# A nanobody against a bacterial luciferase-like domain-containing protein

This site on a bacterial luciferase-like domain-containing protein posed a problem of mixed chemistry. One helix presented acidic and basic side chains close together, so a charge that suited one neighbour could repel the next. Nearby, hydrophobic side chains lay among backbone groups that would need hydrogen-bond partners if buried.

Target sequence: MEQLGKTTRPIGIHSPGFVATTDAEAQETLWPHYQTMFGRLGRERGWLPTTKDRYLEEIHHGSLYVGSPETVAKKIATTMRDLKIQRFDMKYSTGPVPHQALLTCIQLYGEKVIPMVHELLKA

Starting nanobody: EVQLVESGGGLVQAGGSLRLSCAASGSLSLFKRMGWYRQAPGKQRVVVASINKSGFAEYSNSVKGRFTISRDNAKNTVYLQMNSLKPEDTAVYYCWLNDYNNRDYWGQGTQVTVSS

In silico complex, binder last:
Amino acid sequence: MEQLGKTTRPIGIHSPGFVATTDAEAQETLWPHYQTMFGRLGRERGWLPTTKDRYLEEIHHGSLYVGSPETVAKKIATTMRDLKIQRFDMKYSTGPVPHQALLTCIQLYGEKVIPMVHELLKA
Amino acid sequence: EVQLVESGGGLVQAGGSLRLSCAASGSLSLFKRMGWYRQAPGKQRVVVASINKSGFAEYSNSVKGRFTISRDNAKNTVYLQMNSLKPEDTAVYYCWLNDYNNRDYWGQGTQVTVSS
């Protein structure tokens, strides 16, 4: 019975994110679509209104993975170490992001972010 | 299995102060932010304040300037200092926790009653 508290399972998160060539481009491209989607979700959940200040706080210190490939990879690796999680999945279809920007994000994530995270976690 | 335990509610006269506490325990590895909601009789539960691990605090307009949220990261505890209380602040106050997967967790609530 006491072994119930000793279960070791992979822990993972599925977090919204967006990758572009630069931090500024990623943040600017996502913001209006994030505001639309998370404004609706927050109304349903009773959260405080979605503001630019909270958006930036979530990017810098929270669960929003937005930026250049280097910025995003470093944040993911830091998150995985700090939270001791085994799996990270990005939800890059957050809101109605323009199709071309979404394709670029998917390409940068697969080609640059994922390999960089693996290298960062090798320590 | 997150557990949130509120304390510090009570009866106070208008203009007075109360300090609420909420201790979080259980499976907190994915914890992101904590805060307070309140629900007056017959009304919807509404946000009061929230704070994240870095100390970024936000307030509803109705309490800004009168209430202060703070947290003790080591204890996974948040506090709500409520000053200049008004009868319209009367409600059940619920502790709230949000995690990295955007799941919400709620305490059982503590009653705050402000008499005129």
């Amino acid at each position: 019975m006491e072994q119930l508290g000793k279960t070791t399972r992979p822990i993972g998160i599925h977090s919204p994110g967006f990758v572009a060539t630069t931090d500024a481009e990623a943040q600017e491209t996502l913001w209006p679509h994030y505001q639309t989607m998370f404004g609706r979700l927050g109304r349903e959940r009773g959260w405080l209104p979605t503001t630019k200040d909270r958006y930036l706080e979530e990017i810098h210190h929270g669960s929003l993975y937005v930026g250049s490939p280097e910025t995003v990879a470093k944040k993911i690796a830091t998150t995985m170490r700090d939270l001791k999680i085994q799996r990270f999945d990005m939800k890059y279809s957050t809101g109605p992001v323009p199709h071309q920007a979404l394709l670029t994000c998917i390409q940068l994530y697969g080609e640059k972010v994922i390999p960089m995270v693996h290298e960062l976690l090798k320590a | 299995e997150v557990q949130l335990v509120e304390s510090g509610g009570g009866l106070v006269q208008a203009g007075g102060s109360l300090r609420l506490s909420c201790a979080a325990s259980g499976s907190l590895s994915l914890f992101k932010r904590m805060g307070w909601y309140r629900q007056a009789p017959g009304k919807q539960r509404v946000v009061v304040a929230s704070i994240n691990k870095s100390g970024f605090a936000e307030y509803s307009n109705s309490v800004k300037g009168r209430f202060t949220i703070s947290r003790d990261n080591a204890k996974n505890t948040v506090y709500l200092q409520m000053n200049s209380l008004k009868p319209e602040d009367t409600a059940v106050y619920y502790c709230w926790l949000n995690d990295y997967n955007n799941r919400d967790y709620w305490g059982q609530g503590t009653q705050v009653t402000v008499s005129s």

Every structure and effect on binding described here came from calculation, with no experiment behind it. Residues are numbered sequentially along each chain, without an antibody numbering scheme.

In the starting model, binder Leu30 and Tyr100 rested on target Ile13 and Leu83. The binder's CDR1 and CDR2 loops met the charged helix, which carried target Asp53, Arg54, Glu57 and Glu58, while framework and CDR3 residues lay against the loop around target Trp47. This nanobody was the first working design, meaning the best so far, from which each new design was made and against which it was judged.

## CDR3 and the neighbouring loops

Phe56Tyr + Tyr59Gly + Tyr100Leu + Asn102Lys was predicted to weaken binding greatly. Binder Tyr100 had covered target Ile13, Gly62, Ser63 and Leu83, binder Phe56 had lain along the charged helix, and binder Asn102 had touched target Arg45 and Trp47. The variant could not be placed reliably. Leucine may have covered less surface than the aromatic ring, although any of the substitutions could have contributed.

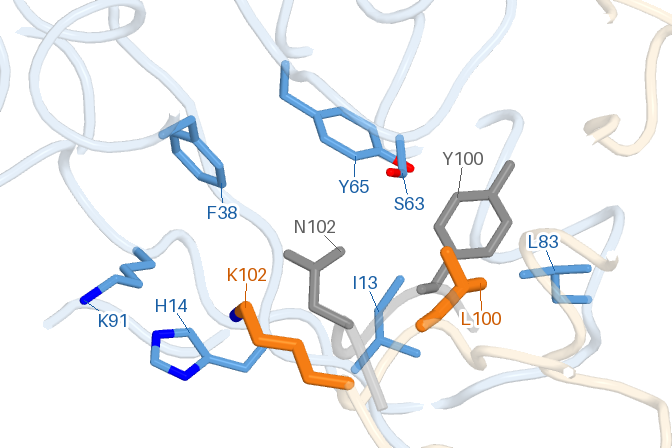
Tyr100Leu and Asn102Lys are shown with old side chains in gray, new ones in orange and target residues, including Ile13, Ser63 and Leu83, in blue. Each close-up shows one of several predicted models, with close polar atoms joined by dashes; a bond that most other predictions lack is treated as absent in the text.

Tyr59Phe + Tyr100Met + Asn101Asp + Asp104Gly was predicted to be very harmful. Binder Asn101 had hydrogen-bonded to the backbone of target His14, and binder Asp104 had formed a salt bridge with target Arg45. No dependable pose emerged. Aspartate lacks asparagine's side-chain hydrogen-bond donor, which was one possible cost alongside the missing ring and salt bridge.

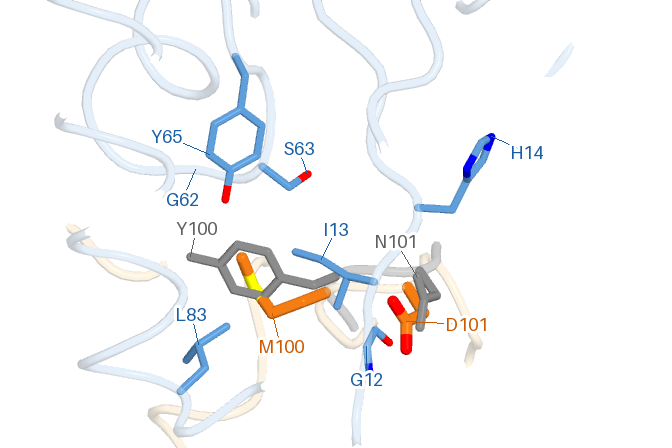
Tyr100Met and Asn101Asp are laid onto the earlier pose beside target Gly12, Ile13, His14 and Leu83.

For Lys32Arg + Lys53Arg + Asn98Leu + Tyr100Leu, the prediction was much weaker binding. Binder Lys32 had paired with target Glu58 and hydrogen-bonded to target Ser63, whereas binder Lys53 and Asn98 had made only glancing contact. The new contacts were uncertain. Both arginines preserved charge, which made the leucines the more drastic changes chemically, though neither was tested alone.

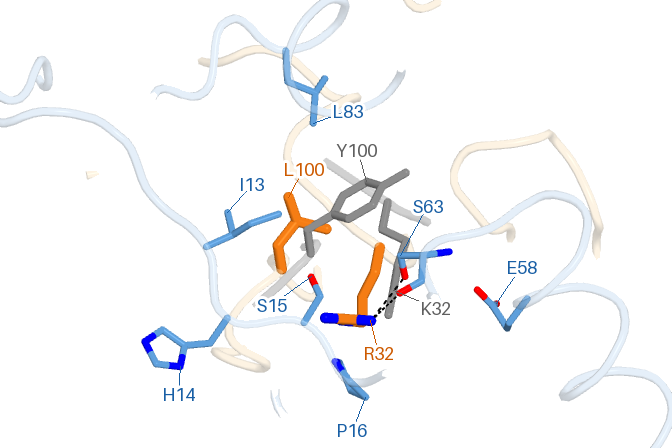
Tyr100Leu and Lys32Arg appear with target Ile13, Glu58, Ser63 and Leu83.

Leu30Val + Lys32Met + Ser50Leu + Asp104Ser was predicted to weaken binding sharply. It shortened binder Leu30, which had reached target Ile13 and Leu83, and removed the charges that had paired with target Glu58 and Arg45. Giving up those salt bridges was a plausible cause, but there was no trustworthy structure to confirm it.

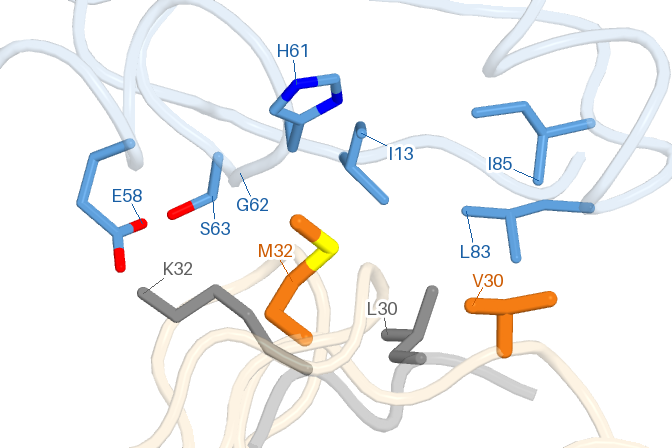
Lys32Met and Leu30Val are drawn near target Ile13, Glu58, Ser63 and Leu83.

Ser50Leu + Asn52Gly + Ser54Phe + Tyr59Trp was predicted to do substantial harm. Binder Asn52 and Ser54 had both hydrogen-bonded to target Glu57, with the serine also resting against target His61. Neither glycine nor phenylalanine offers a side-chain donor to a carboxylate, which may partly explain why the model found no convincing arrangement.

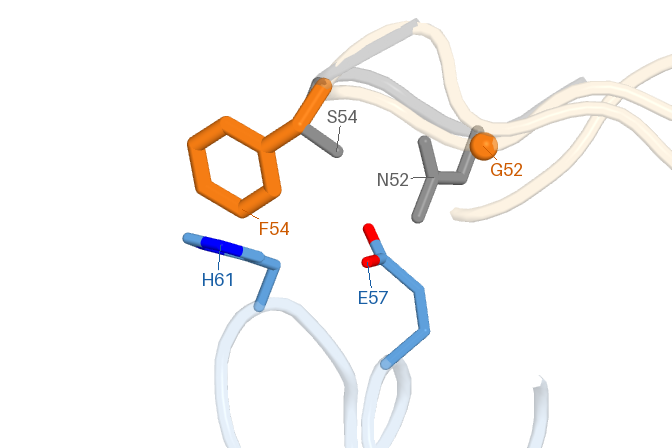
Ser54Phe and Asn52Gly are superimposed on the earlier pose with target Glu57 and His61.

## The surface around target Ile13

Asn101Gly + Asn102Asp was predicted to weaken binding severely. Binder Asn101 had lain against target Ile13 while bonding to the His14 backbone, and binder Asn102 had leaned on target Trp47. The variant's position was unresolved. Glycine may have cost both contacts and loop rigidity, but its effect could not be separated from that of the new negative charge.

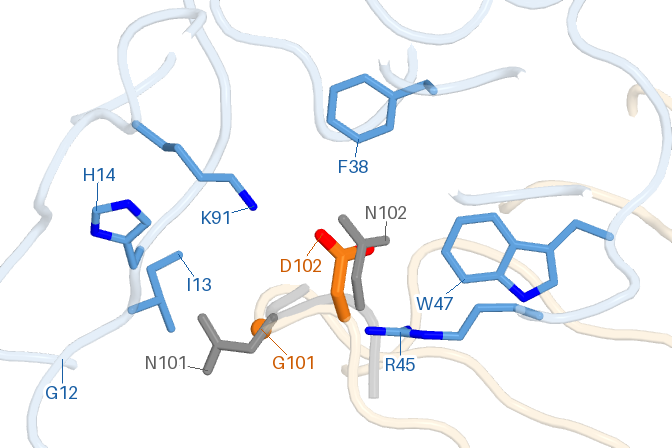
Asn102Asp and Asn101Gly are shown among target Ile13, His14, Arg45 and Trp47.

Tyr100Trp was predicted to strengthen binding. Tryptophan kept the tyrosine's contacts with target Ile13, Gly62, Ser63 and Leu83 and added a hydrogen bond to target Tyr65. Its broad ring and NH donor probably suited this partly polar surface. The gain came despite losses elsewhere, including the contacts of binder Trp96 and Asp104 with target Trp47. This became the working design.

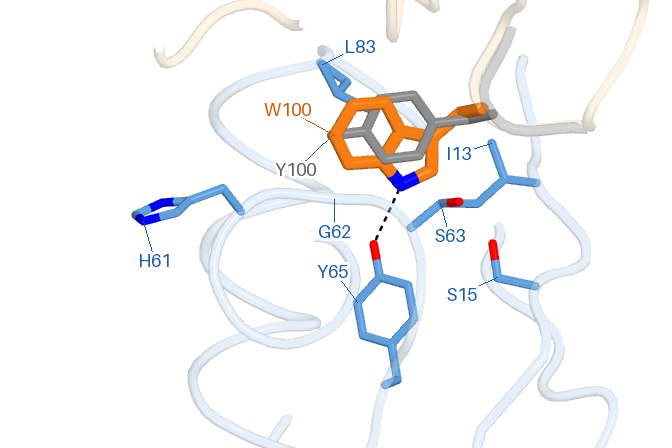
Tyr100Trp is shown with target Ile13, Gly62, Ser63, Tyr65 and Leu83.

Ser29Ile + Trp100Tyr + Asn101Gly + Asn102Asp was predicted to be harmful. The pose shifted, placing binder Tyr100 against target Pro16, Glu58 and Ser63. Binder Gly101 lacked the asparagine's bonds to the backbone of target Gly12 and His14, and binder Ile29 found no steady partner. Binder Leu28 and Phe31 replaced Leu30 on target Ile13, while binder Lys32 lost its salt bridge and hydrogen bond. The shift suggested that CDR3 had helped hold CDR1 in register. The working design kept Trp100.

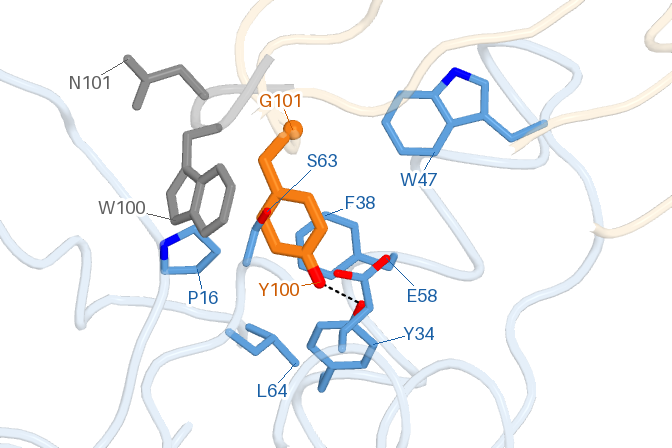
Trp100Tyr and Asn101Gly appear near target Pro16, Trp47, Glu58 and Ser63, with the old binder laid onto the new pose.

## The charged helix

Ser29Arg + Lys32Arg + Arg33Tyr + Lys53Arg was predicted to be helpful. Binder Arg33 had sat near the like charge of target Arg54, whereas Tyr33 lay against target Glu58 and hydrogen-bonded to it. Binder Arg29 gained contact with target Leu83 and a bond to its backbone, where serine had only brushed it. Binder Arg32 kept the lysine's partners, and binder Arg53 remained peripheral. Less repulsion and a longer reach were both plausible contributors. All four substitutions entered the working design.

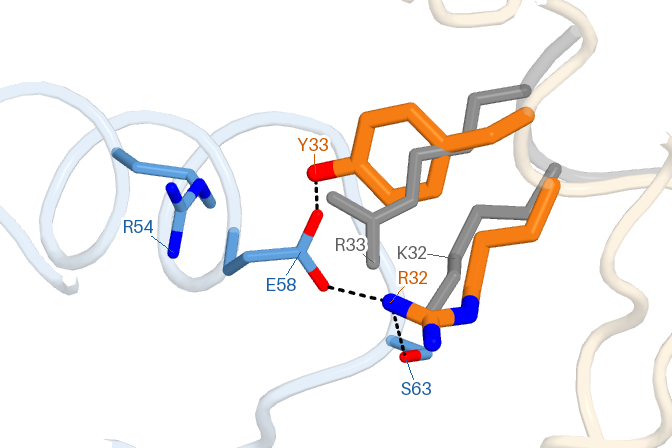
Lys32Arg and Arg33Tyr are drawn with target Arg54, Glu58 and Ser63.

Glu58Tyr, on the binder, was predicted to weaken binding greatly. The tyrosine still touched target Leu48 and Arg54 and even hydrogen-bonded to target Glu58, but the salt bridge to target Arg54 was gone. Binder Arg32 also lost its salt bridge, and binder Ser54 and Tyr37 lost hydrogen bonds to target Glu57 and Trp47, respectively. This isolated substitution suggested that the binder's acid supported a wider polar network, and the glutamate was retained.

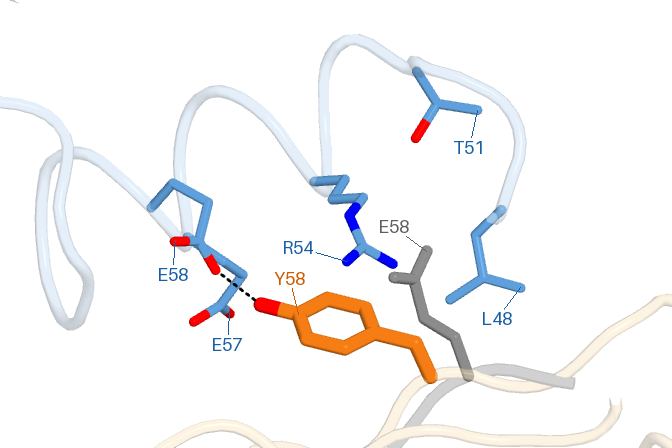
Binder Glu58Tyr is shown beside target Leu48, Arg54, Glu57 and Glu58.

With Ser50Ala + Phe56Arg, binding was predicted to strengthen. Binder Phe56 had lain across target Asp53, Arg54 and Glu57 without matching any charge, while arginine formed salt bridges with both acids. Binder Ala50 settled against target Trp47, as did binder Tyr33 and Trp96, although binder Tyr37 lost its hydrogen bond there. Charge pairing, closer packing or both could have accounted for the gain. Both substitutions were carried into the working design.

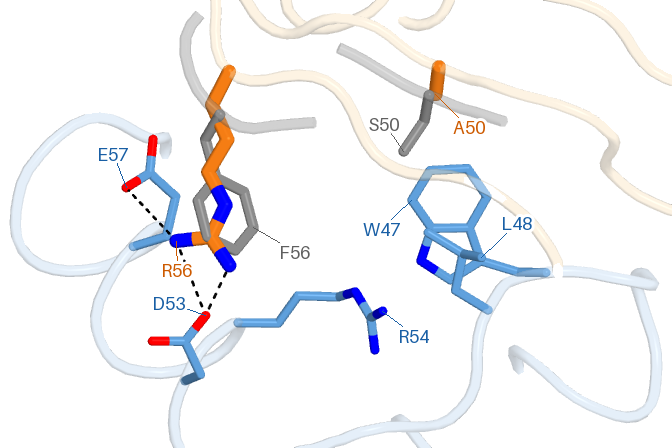
Phe56Arg and Ser50Ala appear with target Trp47, Leu48, Asp53, Arg54 and Glu57.

## Contacts from target Asp53 to Tyr65

Tyr33Phe + Glu58Gln + Tyr59Val + Trp100Phe was predicted to be highly harmful. It removed the hydroxyl that had bonded to target Glu58, the charge that had paired with target Arg54, and the indole that had reached target Tyr65. No reliable complex was obtained. These three replacements looked conservative, yet each gave up polar chemistry that the interface may have needed.

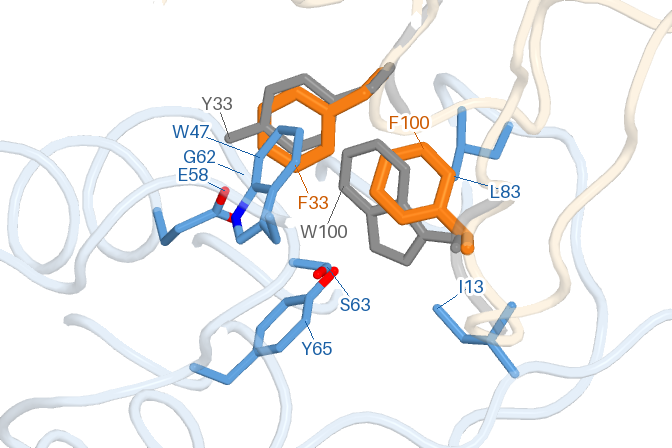
Trp100Phe and Tyr33Phe are overlaid on the earlier pose with target Ile13, Trp47, Glu58 and Tyr65.

Arg32Leu + Arg56Leu was predicted to weaken binding by a wide margin. The binder's two arginines had between them paired with target Asp53, Glu57 and Glu58. Leucine could not compensate those charges, a likely reason for the loss, although the variant's own contacts could not be established.

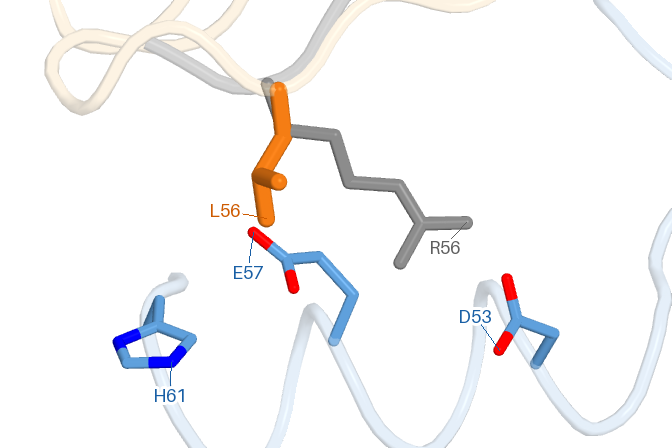
Arg56Leu is laid onto the earlier pose beside target Asp53, Glu57 and His61.

For Leu30Ser + Arg32Pro + Ser54Arg + Arg56Tyr, the predicted harm was large. Binder Leu30 had covered target Ile11, Ile13 and Leu83, a hydrophobic patch ill suited to serine. The salt-bridging arginines at binder positions 32 and 56 were also removed, and proline may have distorted CDR1. A new arginine at binder position 54 apparently could not make up the difference, and the pose remained uncertain.

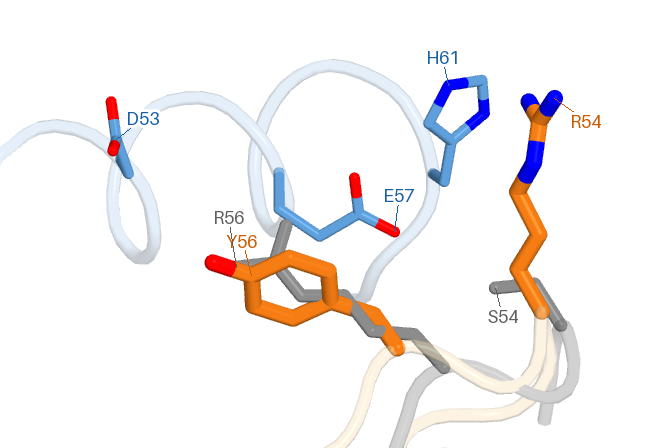
Arg56Tyr and Ser54Arg are shown with target Asp53, Glu57 and His61.

Arg32Ile + Asn52Lys + Arg53Lys + Glu58Gly was predicted to weaken binding drastically. It took away the binder's partners for target Glu58 and Arg54, and put a long lysine where a compact asparagine had bonded to target Glu57. Without a credible model of the complex, the missing salt bridges were only a likely explanation.

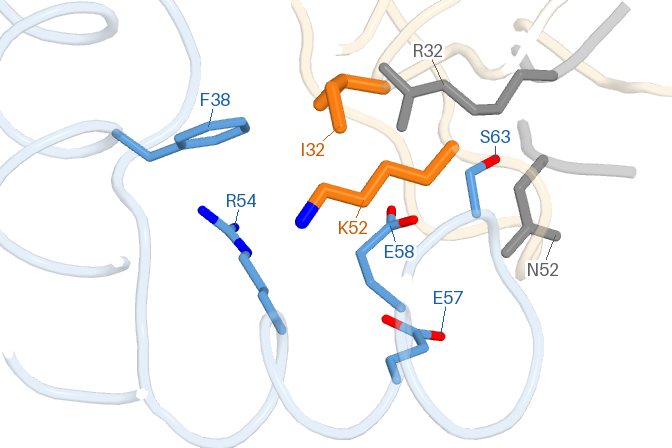
Asn52Lys and Arg32Ile are drawn near target Arg54, Glu57, Glu58 and Ser63.

Arg32Lys + Ala50Ser + Arg56Phe + Asn101Gly was predicted to be very harmful. The first three substitutions restored starting residues, undoing the changes that had brought salt bridges to target Asp53 and Glu57. The variant had no well-defined pose, although those residues had supported one before. Suspicion therefore also fell on the loss of binder Asn101 and its bonds to the target backbone.

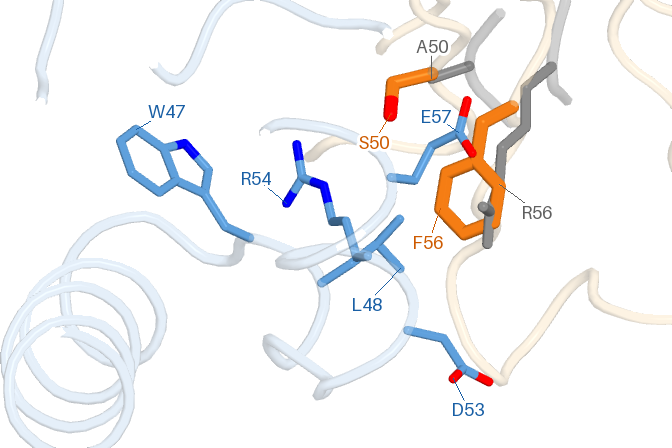
Arg56Phe and Ala50Ser appear beside target Trp47, Leu48, Asp53 and Glu57.

Arg32Asn + Ser54Gly + Glu58Met + Tyr59Phe was predicted to leave binding much weaker. Binder Asn32 still hydrogen-bonded to target Ser63, and binder Met58 still touched target Leu48, but neither could form a salt bridge. Binder Gly54 lost the bond to target Glu57, binder Arg56 parted from target Asp53, and CDR1 lost some packing. Retaining contact without the matching charges appeared insufficient, and the working design stood.

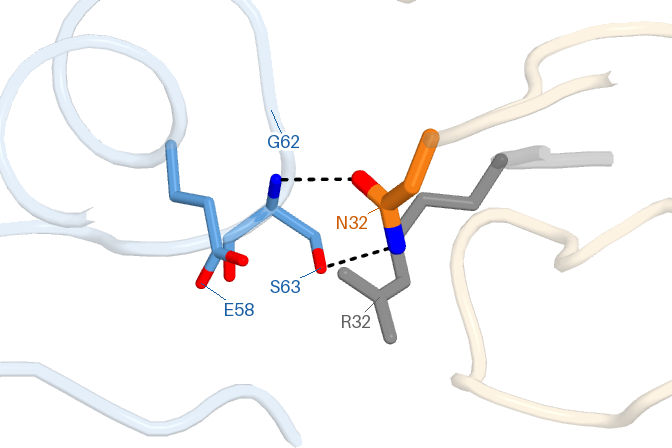
Arg32Asn is shown with target Glu58, Gly62 and Ser63.

## The whole interface

The best design overall carried Ser29Arg + Lys32Arg + Arg33Tyr + Ser50Ala + Lys53Arg + Phe56Arg + Tyr100Trp. It was predicted to bind far better than the starting nanobody, and its interface was modelled with confidence.

Final sequence: EVQLVESGGGLVQAGGSLRLSCAASGSLRLFRYMGWYRQAPGKQRVVVAAINRSGRAEYSNSVKGRFTISRDNAKNTVYLQMNSLKPEDTAVYYCWLNDWNNRDYWGQGTQVTVSS

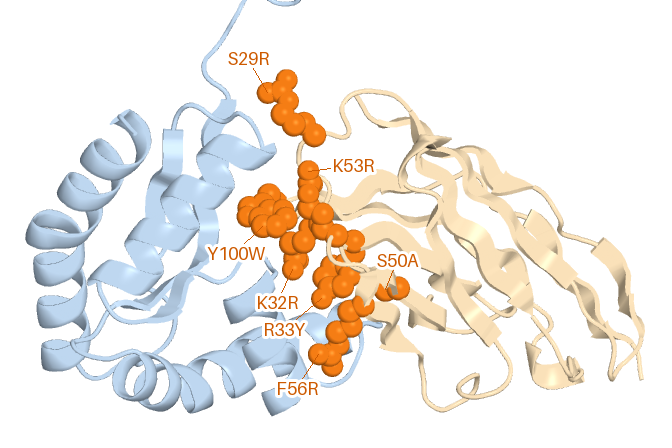
The final complex is shown with the target in pale blue, the binder in pale orange and side chains that differ from the start as orange spheres.

Along the charged helix, the predictions favored matching each charge individually. That meant a positive side chain at binder position 32 for target Glu58, arginine at binder position 56 for target Asp53 and Glu57, and glutamate at binder position 58 for target Arg54. Neutral donors completed the network, with binder Tyr33 serving target Glu58 and binder Asn52 and Ser54 serving target Glu57.

Around target Ile13 and Leu83, they favored binder Trp100 for its broad ring and hydrogen bond, Leu30 for hydrophobic cover, Asn101 for bonds to the target backbone, and Arg29 for reach at the edge. A small alanine at binder position 50 fitted against target Trp47. Only binder Trp100 and Glu58 were supported by single substitutions, so the other preferences rested on grouped changes and modelled contacts.

The predictions disfavored designs that neutralized the binder's salt bridges to the charged helix, put a non-aromatic side chain at binder position 100, or replaced binder Asn101 with glycine.